Mutational analysis of a minibinder against the copper chaperone PCu(A)C

The target was the copper chaperone PCu(A)C from Moritella. Its binding site was a methionine-rich surface of β-strands, bordered by loops and several basic side chains.

Target sequence: MQKSIITTLIATAIFSATPSFAAEQTNMMIMDAWVRAAPPSAKVQAAFFTVMNHSNQTIVLTDVEAQGFGRSELHLSAKKDGMMTMQKQQKVTIPANTIFQFKPGSYHVMLLEPNKIAAPGELVNVSFTLLNGEKISAQMPVKRDNSKNKMDHSEMDHSDIEHN

Starting minibinder, 74 residues: DDEAIEALRMMVISYMGADEEDSDFFKGLRSVLNSDEPLEFEDADGKEYTVTRKEFLKQIEESPDEDIEAALFN

Backbone model:
Amino acid sequence: MQKSIITTLIATAIFSATPSFAAEQTNMMIMDAWVRAAPPSAKVQAAFFTVMNHSNQTIVLTDVEAQGFGRSELHLSAKKDGMMTMQKQQKVTIPANTIFQFKPGSYHVMLLEPNKIAAPGELVNVSFTLLNGEKISAQMPVKRDNSKNKMDHSEMDHSDIEHN
Amino acid sequence: DDEAIEALRMMVISYMGADEEDSDFFKGLRSVLNSDEPLEFEDADGKEYTVTRKEFLKQIEESPDEDIEAALFN
């Protein structure tokens, strides 16, 4: 009868399940981070960055805070049923061994209720709370966006508009 | 409606600089101005808004938004 062997295996399984999570520190790195510059009258700013998950485990972001902002939210911008949307995310799941981008038109952090709009050359301290309770922070430089050049405002040709 | 314009500003901030989605969103916004085609969008709380040309022009004249103007004309 192998029933006593099963009891021994159960104890072994309990031992294996606990140390792996406690012993592994989150290998999450935030890279290429920036906050989009905005005029002083703006009421929001956006943050973009790359997350590198170097671990064999899923990382789940559940909350975000930024120094100098009263509220911060994880968002996904997407086209849904032909409508342009912005969707607040209760959590963002970053798969194991993945590079995950927060970029314009996709995932981003919305920085709301600023005490003062962060200006180009300043750093914004952004802190993330993970599902496991761990916190990760990054200092994000405020930059002007190169999107104007990508937008190709020459196709809009301000000289034609200005003639009127 | 101030609430709709604040929601629109958040959309502009989130889409500015995106390759494909920036193009579609800003095409829609330009159509509000040029063709009086209302822009419909959904904010982060799932609330839907409609922005008409009349409402949009009124908001710009009463409370100019440099971010929106820069995205449309610069």

All structures and mutational effects were obtained by computation, and none was measured experimentally. In the starting model, the binder's first helix laid M10, M11 and Y15 against the target strand bearing M84 and M86, while binder E42 and A44 paired with that strand through backbone hydrogen bonds. Each mutant was made from and compared with the reference, meaning the best design up to that point.

Upon mutation to D19I/F41Y/E42L, the complex was predicted to form far less readily. Binder E42 had hydrogen-bonded to the backbone of target M84 and M86 and rested against T85, whereas F41 had only grazed the target and D19 had made no lasting contact. The mutant could not be placed reliably, so the loss was not traced to any one mutation.

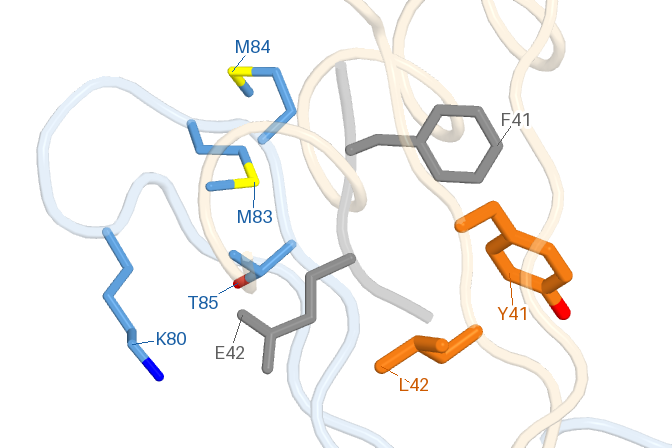
E42L and F41Y are overlaid on the reference pose near target K80, M83, M84 and T85, with old side chains in gray, new ones in orange and target residues in blue. These views use one predicted model apiece and draw its polar contacts as dashes; only those that persist from model to model count as bonds in the text.

As a result of Y15M, predicted affinity decreased sharply. The tyrosine, at the end of helix 1, had lain against target S77, M84 and G105 and hydrogen-bonded to the backbone of A78 and T85. No dependable binding mode emerged with methionine, suggesting that it could not replace tyrosine in this particular sequence background.

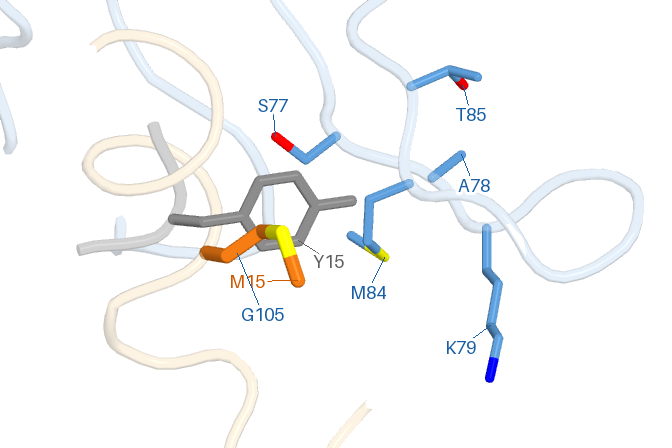
Y15M is shown among target S77, A78, M84, T85 and G105.

Computed ranking placed L57E far above the reference. Neither side chain at this helix 3 position contacted the target consistently, but binder R9 now met target V44, and binder I13 reached Q45 and M110. The benefit was presumably indirect, perhaps through a change in how helix 1 was seated. L57E became the reference.

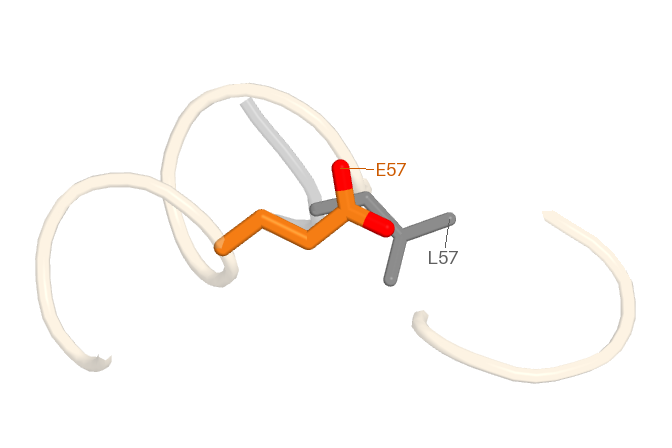
L57E is shown with no target residue close enough to be drawn.

The modelled affinity of the R9Q/F25V/D67R mutant fell steeply. In the reference, binder D67 in helix 4 formed a salt bridge with target R144. Arginine gave this up and, although it hydrogen-bonded to the backbone of target A37, brought a positive charge close to R36. Binder Q9 exchanged contact with target V44 for a hydrogen bond to the K43 backbone, and V25 still touched M84. Charge reversal was a plausible cause but was not tested alone.

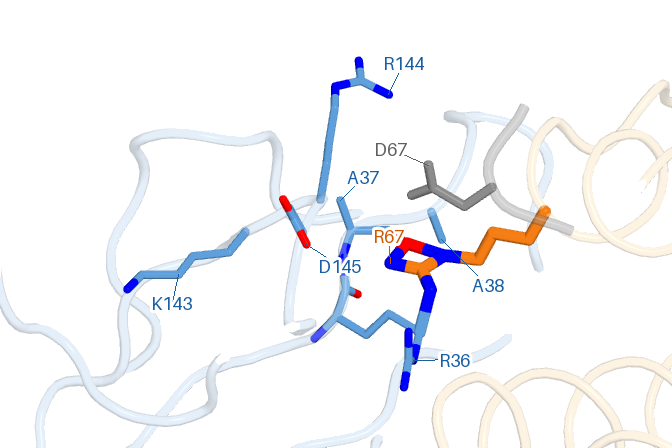
D67R is shown beside target R36, A37 and R144.

The change M10A/M16L/S63F tightened the binder's predicted hold. Binder F63, in a loop, settled against target S41, which serine had hardly reached, and L16 preserved the backbone hydrogen bond and packing with target R36. In helix 1, A10 surrendered most of the methionine's contact with target V44, M86, M110 and L112, so a large side chain appeared dispensable there. The individual contributions were unresolved, and all three mutations were carried forward.

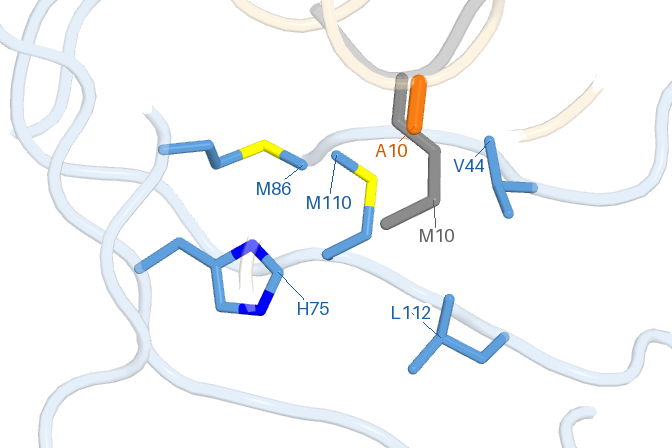
M10A is shown facing target V44, M86, M110 and L112.

Upon introduction of S14A, the modelled complex formed less readily. Alanine at this helix 1 position retained the backbone hydrogen bond with target G105 and the contact with H108, but lacked the hydroxyl needed to bond to S77. Loss of that small polar interaction was the likely cost.

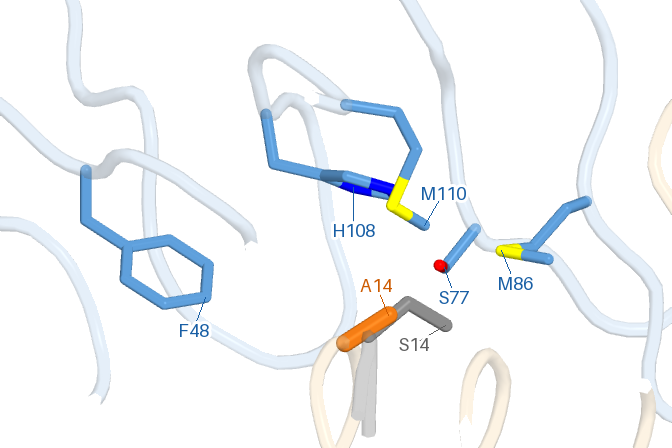
S14A is shown near target S77, M86 and H108.

With Y15H/A44S/D67G, expected affinity dropped greatly, and the binder had no reliable position on the target. The mutations altered separate parts of the interface: binder Y15 had sat between target S77, M84 and G105, A44 had touched H75 and paired with the M86 backbone, and D67 had formed the salt bridge to R144. Any of them could have contributed.

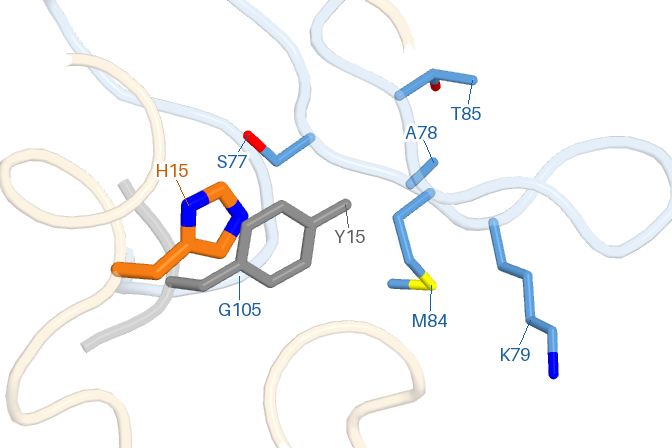
Y15H is overlaid on the reference pose near target S77, M84 and G105.

The calculation ranked L16Y/F25I/E42D far below the reference. Binder L16 had engaged target R36, F25 in helix 2 had covered M84, and E42 had run alongside M84, T85 and M86. The new side chains differed in bulk, branching or reach, but without a credible model of the complex their effects could not be distinguished.

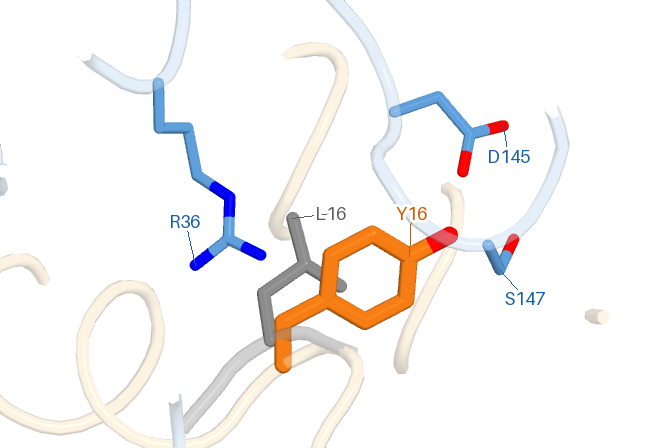
L16Y is shown near target R36, D145 and S147.

The M11N/I13F/A18T mutant's predicted affinity decreased markedly, again with no trustworthy binding mode. Binder M11 had rested on target M84, T85 and M86, I13 on V44 and A46, and A18 on P104. A polar amide may have suited the methionine surface poorly, and the larger residues at 13 and 18 may have crowded their neighbours.

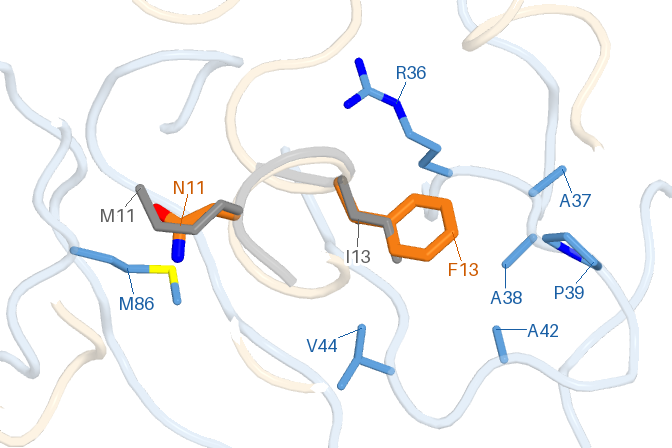
I13F and M11N are shown with target R36, P39, V44 and M86.

The change Y15M/D22F/E48T loosened the computed hold on the target. Of the tyrosine's partners, binder M15 kept only target M84, which the new loop residue F22 also contacted. In strand 2, the shorter T48 nearly lost touch with target M83. Contacts gained elsewhere, including those of binder I13 with target R36, apparently did not compensate.

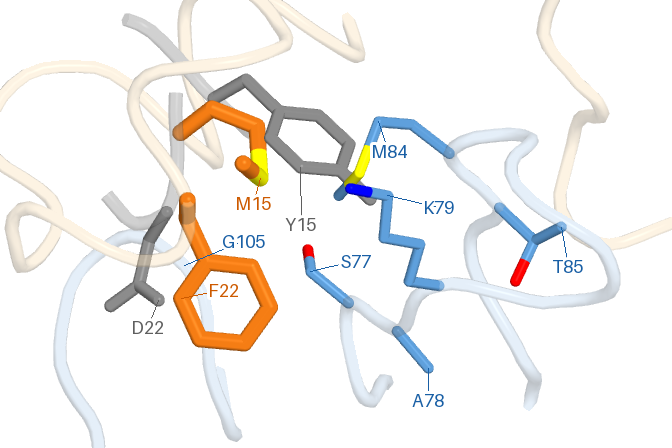
Y15M and D22F are shown around target S77, K79, M84 and G105.

Upon the mutation E6D, the complex was expected to form less readily. The aspartate, in helix 1, stayed against target K43 and even formed a salt bridge with it, so the local contacts did not explain the result. Elsewhere, binder F63 parted from target S41, which may have outweighed the new ion pair.

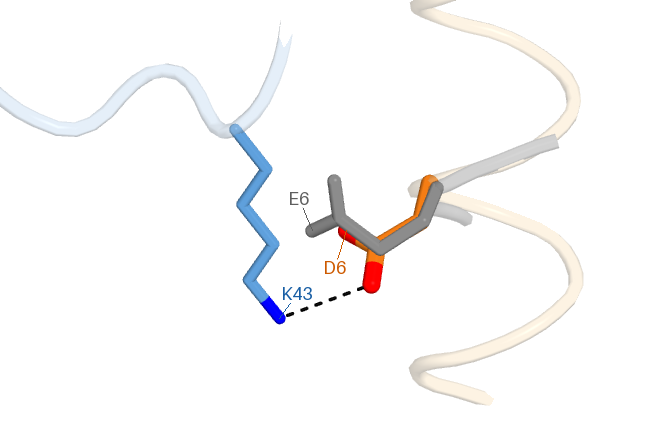
E6D is shown beside target K43.

Following Y15F, predicted affinity held about steady. Phenylalanine lost the hydrogen bonds to the backbone of target A78 and T85, but its ring lay against S77, A78, M84 and G105. The tyrosine hydroxyl therefore seemed to add little, possibly because its bonds only repaid the cost of removing it from water. The reference kept Y15.

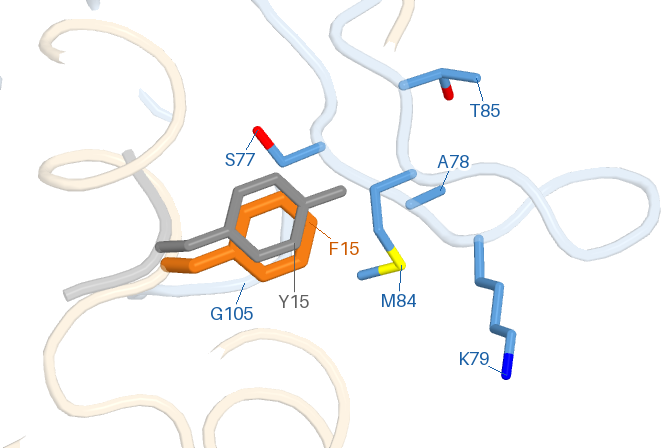
Y15F is shown among target S77, A78, M84, T85 and G105.

Computational scoring put Y15R/G17N/A44R far beneath the reference, and no convincing complex was obtained. Long, charged arginines replaced binder Y15, next to target M84, and A44, next to H75 and M86, on a surface already flanked by lysines. G17N also removed a flexible glycine from the loop after helix 1. Charge, crowding and backbone strain were all possible explanations.

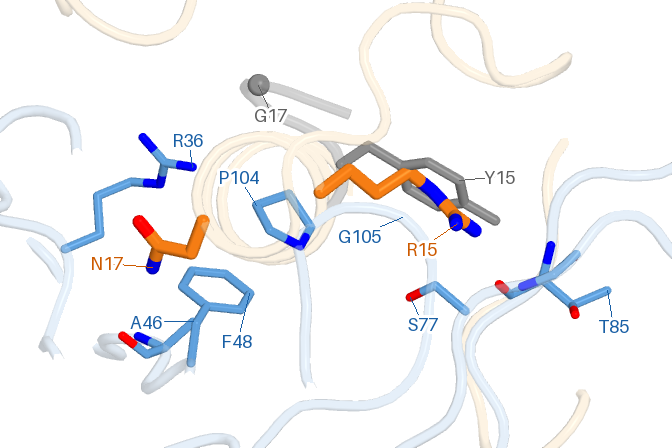
Y15R and G17N are overlaid on the reference pose near target R36, S77, P104 and G105.

The F63L mutant's computed affinity was greatly reduced. Leucine made no persistent contact with the target, whereas phenylalanine had leaned on target S41. This suggested that the reach or flat face of the ring mattered more than hydrophobicity alone, although the penalty was large for so limited a contact.

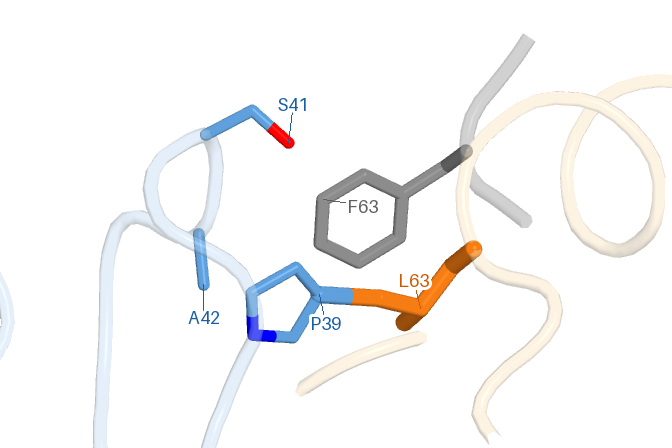
F63L is shown near target P39, S41 and A42.

The change S14N/Y15F/L16R left the predicted hold far looser and the binder's placement uncertain. Because Y15F alone had been neutral, the other mutations were the likelier causes. Asparagine may have been too large for the space that binder S14 occupied by target S77 and H108, and R16 would have faced the like charge of target R36.

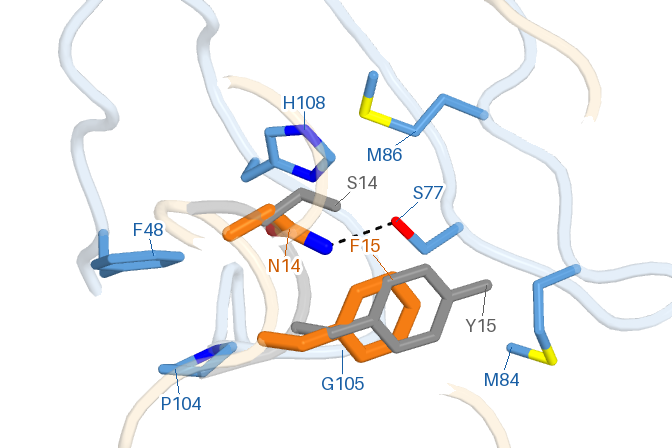
S14N and Y15F are shown with target S77, M84, G105 and H108.

Upon introduction of L16F, the complex was computed to form much less readily. The phenylalanine kept both interactions with target R36 and additionally reached D145 and K148. However, binder F63 left target S41, while binder P64 met P39. The bulkier residue may have shifted the binder, so that added local contact came at the expense of the overall fit.

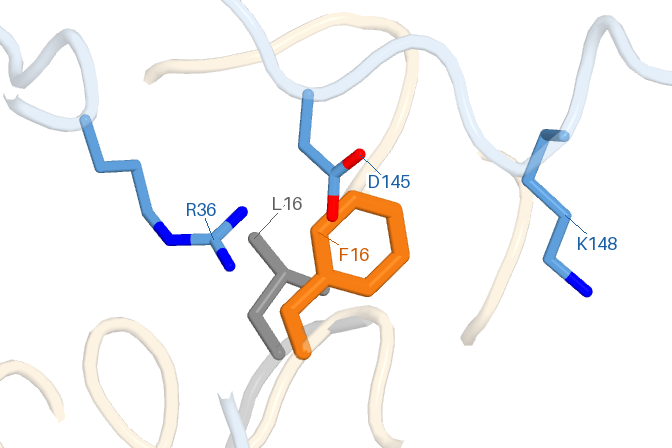
L16F is shown against target R36, D145 and K148.

As a result of L16Q/F25G/F41M, modelled affinity fell substantially. Binder Q16 maintained the interactions with target R36, but G25 and M41 only brushed target M84, which both phenylalanines had pressed against. Binder D24 also lost its salt bridge to target K79, although D22 gained one to K103. Removal of the aromatic cover around M84 was a likely contributor, and glycine may also have weakened helix 2.

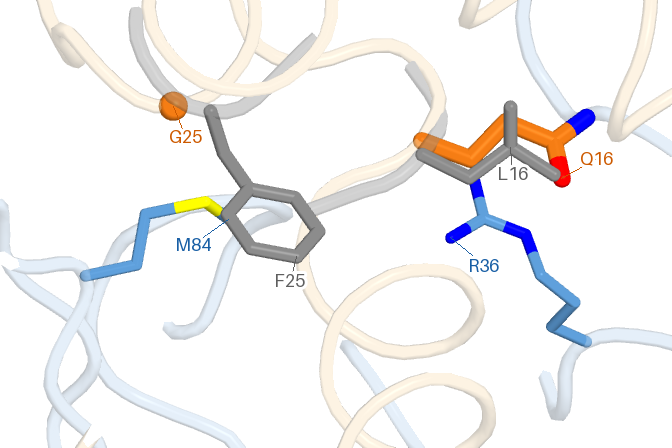
L16Q and F25G are shown with target R36 and M84.

The prediction ranked R9Q/Y15M/E20D above the reference. Binder R9 had lacked a stable partner in this background, whereas Q9 lay along target K43 and hydrogen-bonded to its backbone. Helix 1 also gained contacts from I5, E6 and A10 to target K43, V44 and M110, respectively. Binder M15 kept target M84 and G105 without the tyrosine's hydrogen bonds, and position 20 stayed out of the interface. Both R9Q and Y15M had appeared in poorer mutants, so the gain seemed to depend on context, perhaps on how the whole helix was seated. This mutant became the reference.

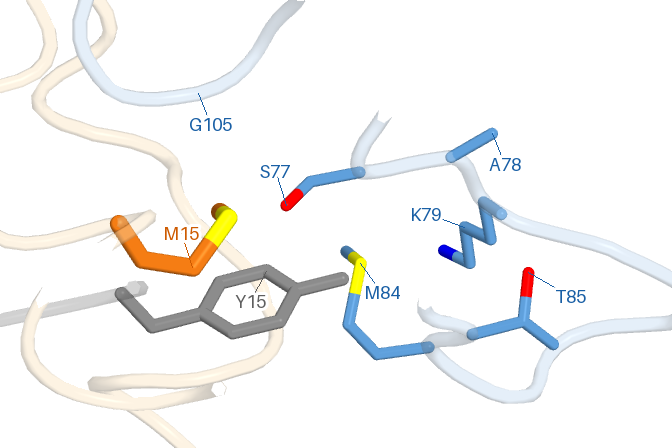
Y15M is shown next to target S77, M84, T85 and G105.

The change E6D/L16M/E61D made the expected hold much looser. Binder D6 formed a salt bridge with target K43 in place of packing against K43 and V44, and the recently gained packing of binder I5, Q9 and A10 disappeared. M16 retained only its backbone hydrogen bond to target R36, while position 61 in helix 3 remained out of contact. The decline was consistent with that of E6D alone, though the other mutations may have added to it.

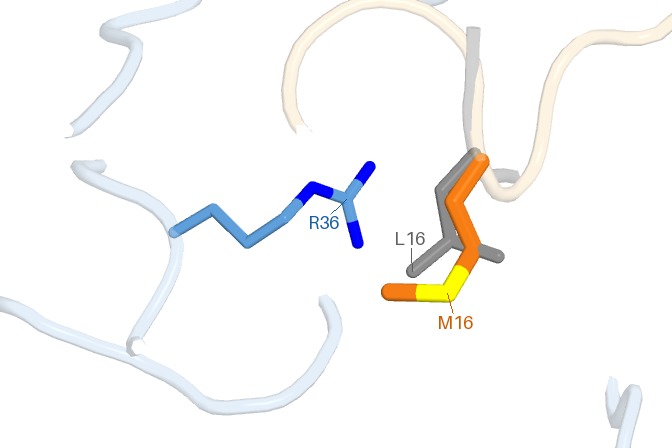
L16M is shown beside target R36.

The best design overall was R9Q/M10A/Y15M/M16L/E20D/L57E/S63F. It had a confidently modelled interface and was predicted to bind far better than the starting minibinder.

Final sequence: DDEAIEALQAMVISMLGADDEDSDFFKGLRSVLNSDEPLEFEDADGKEYTVTRKEFEKQIEEFPDEDIEAALFN

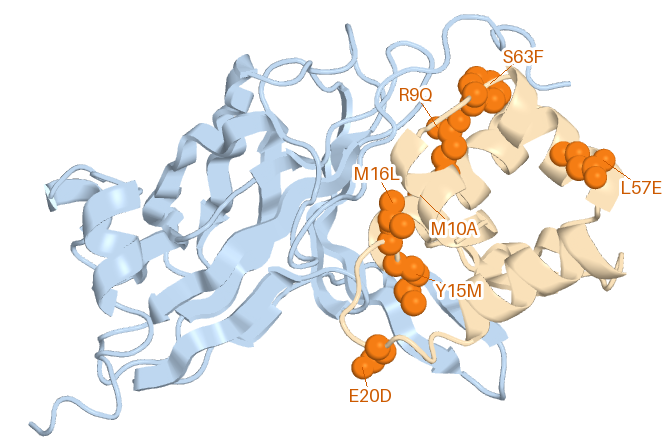
The whole final complex is shown with the target in pale blue, the binder in pale orange and side chains that differ from the start as orange spheres.

Taken together, the predictions favored a binder that surrounded target M84 and M86 with nonpolar side chains, namely M11, F25, F41 and residue 15, and paired with their strand through the backbone of E42. Position 15 accepted tyrosine or phenylalanine, whereas methionine was favored only alongside Q9 and D20. Elsewhere in helix 1, the preferred design had serine at 14 to bond to target S77, isoleucine at 13 against V44, and glutamate at 6 and glutamine at 9 along K43, with alanine sufficient at 10. At the rim, it placed leucine at 16 against target R36, an aromatic ring at 63 against S41, and acidic residues opposite K79 (binder D24) and R144 (binder E66 and D67). Glutamate at 57 helped without steadily touching the target.

The predictions disfavored shortening binder E6, removing the S14 hydroxyl, enlarging L16 to an aromatic residue and replacing F63 with leucine. On the weaker evidence of combined mutations, they also argued against adding arginines near the target's basic residues or stripping the rings from around target M84. An extra salt bridge or packing contact brought no predicted benefit when the fit elsewhere was disturbed.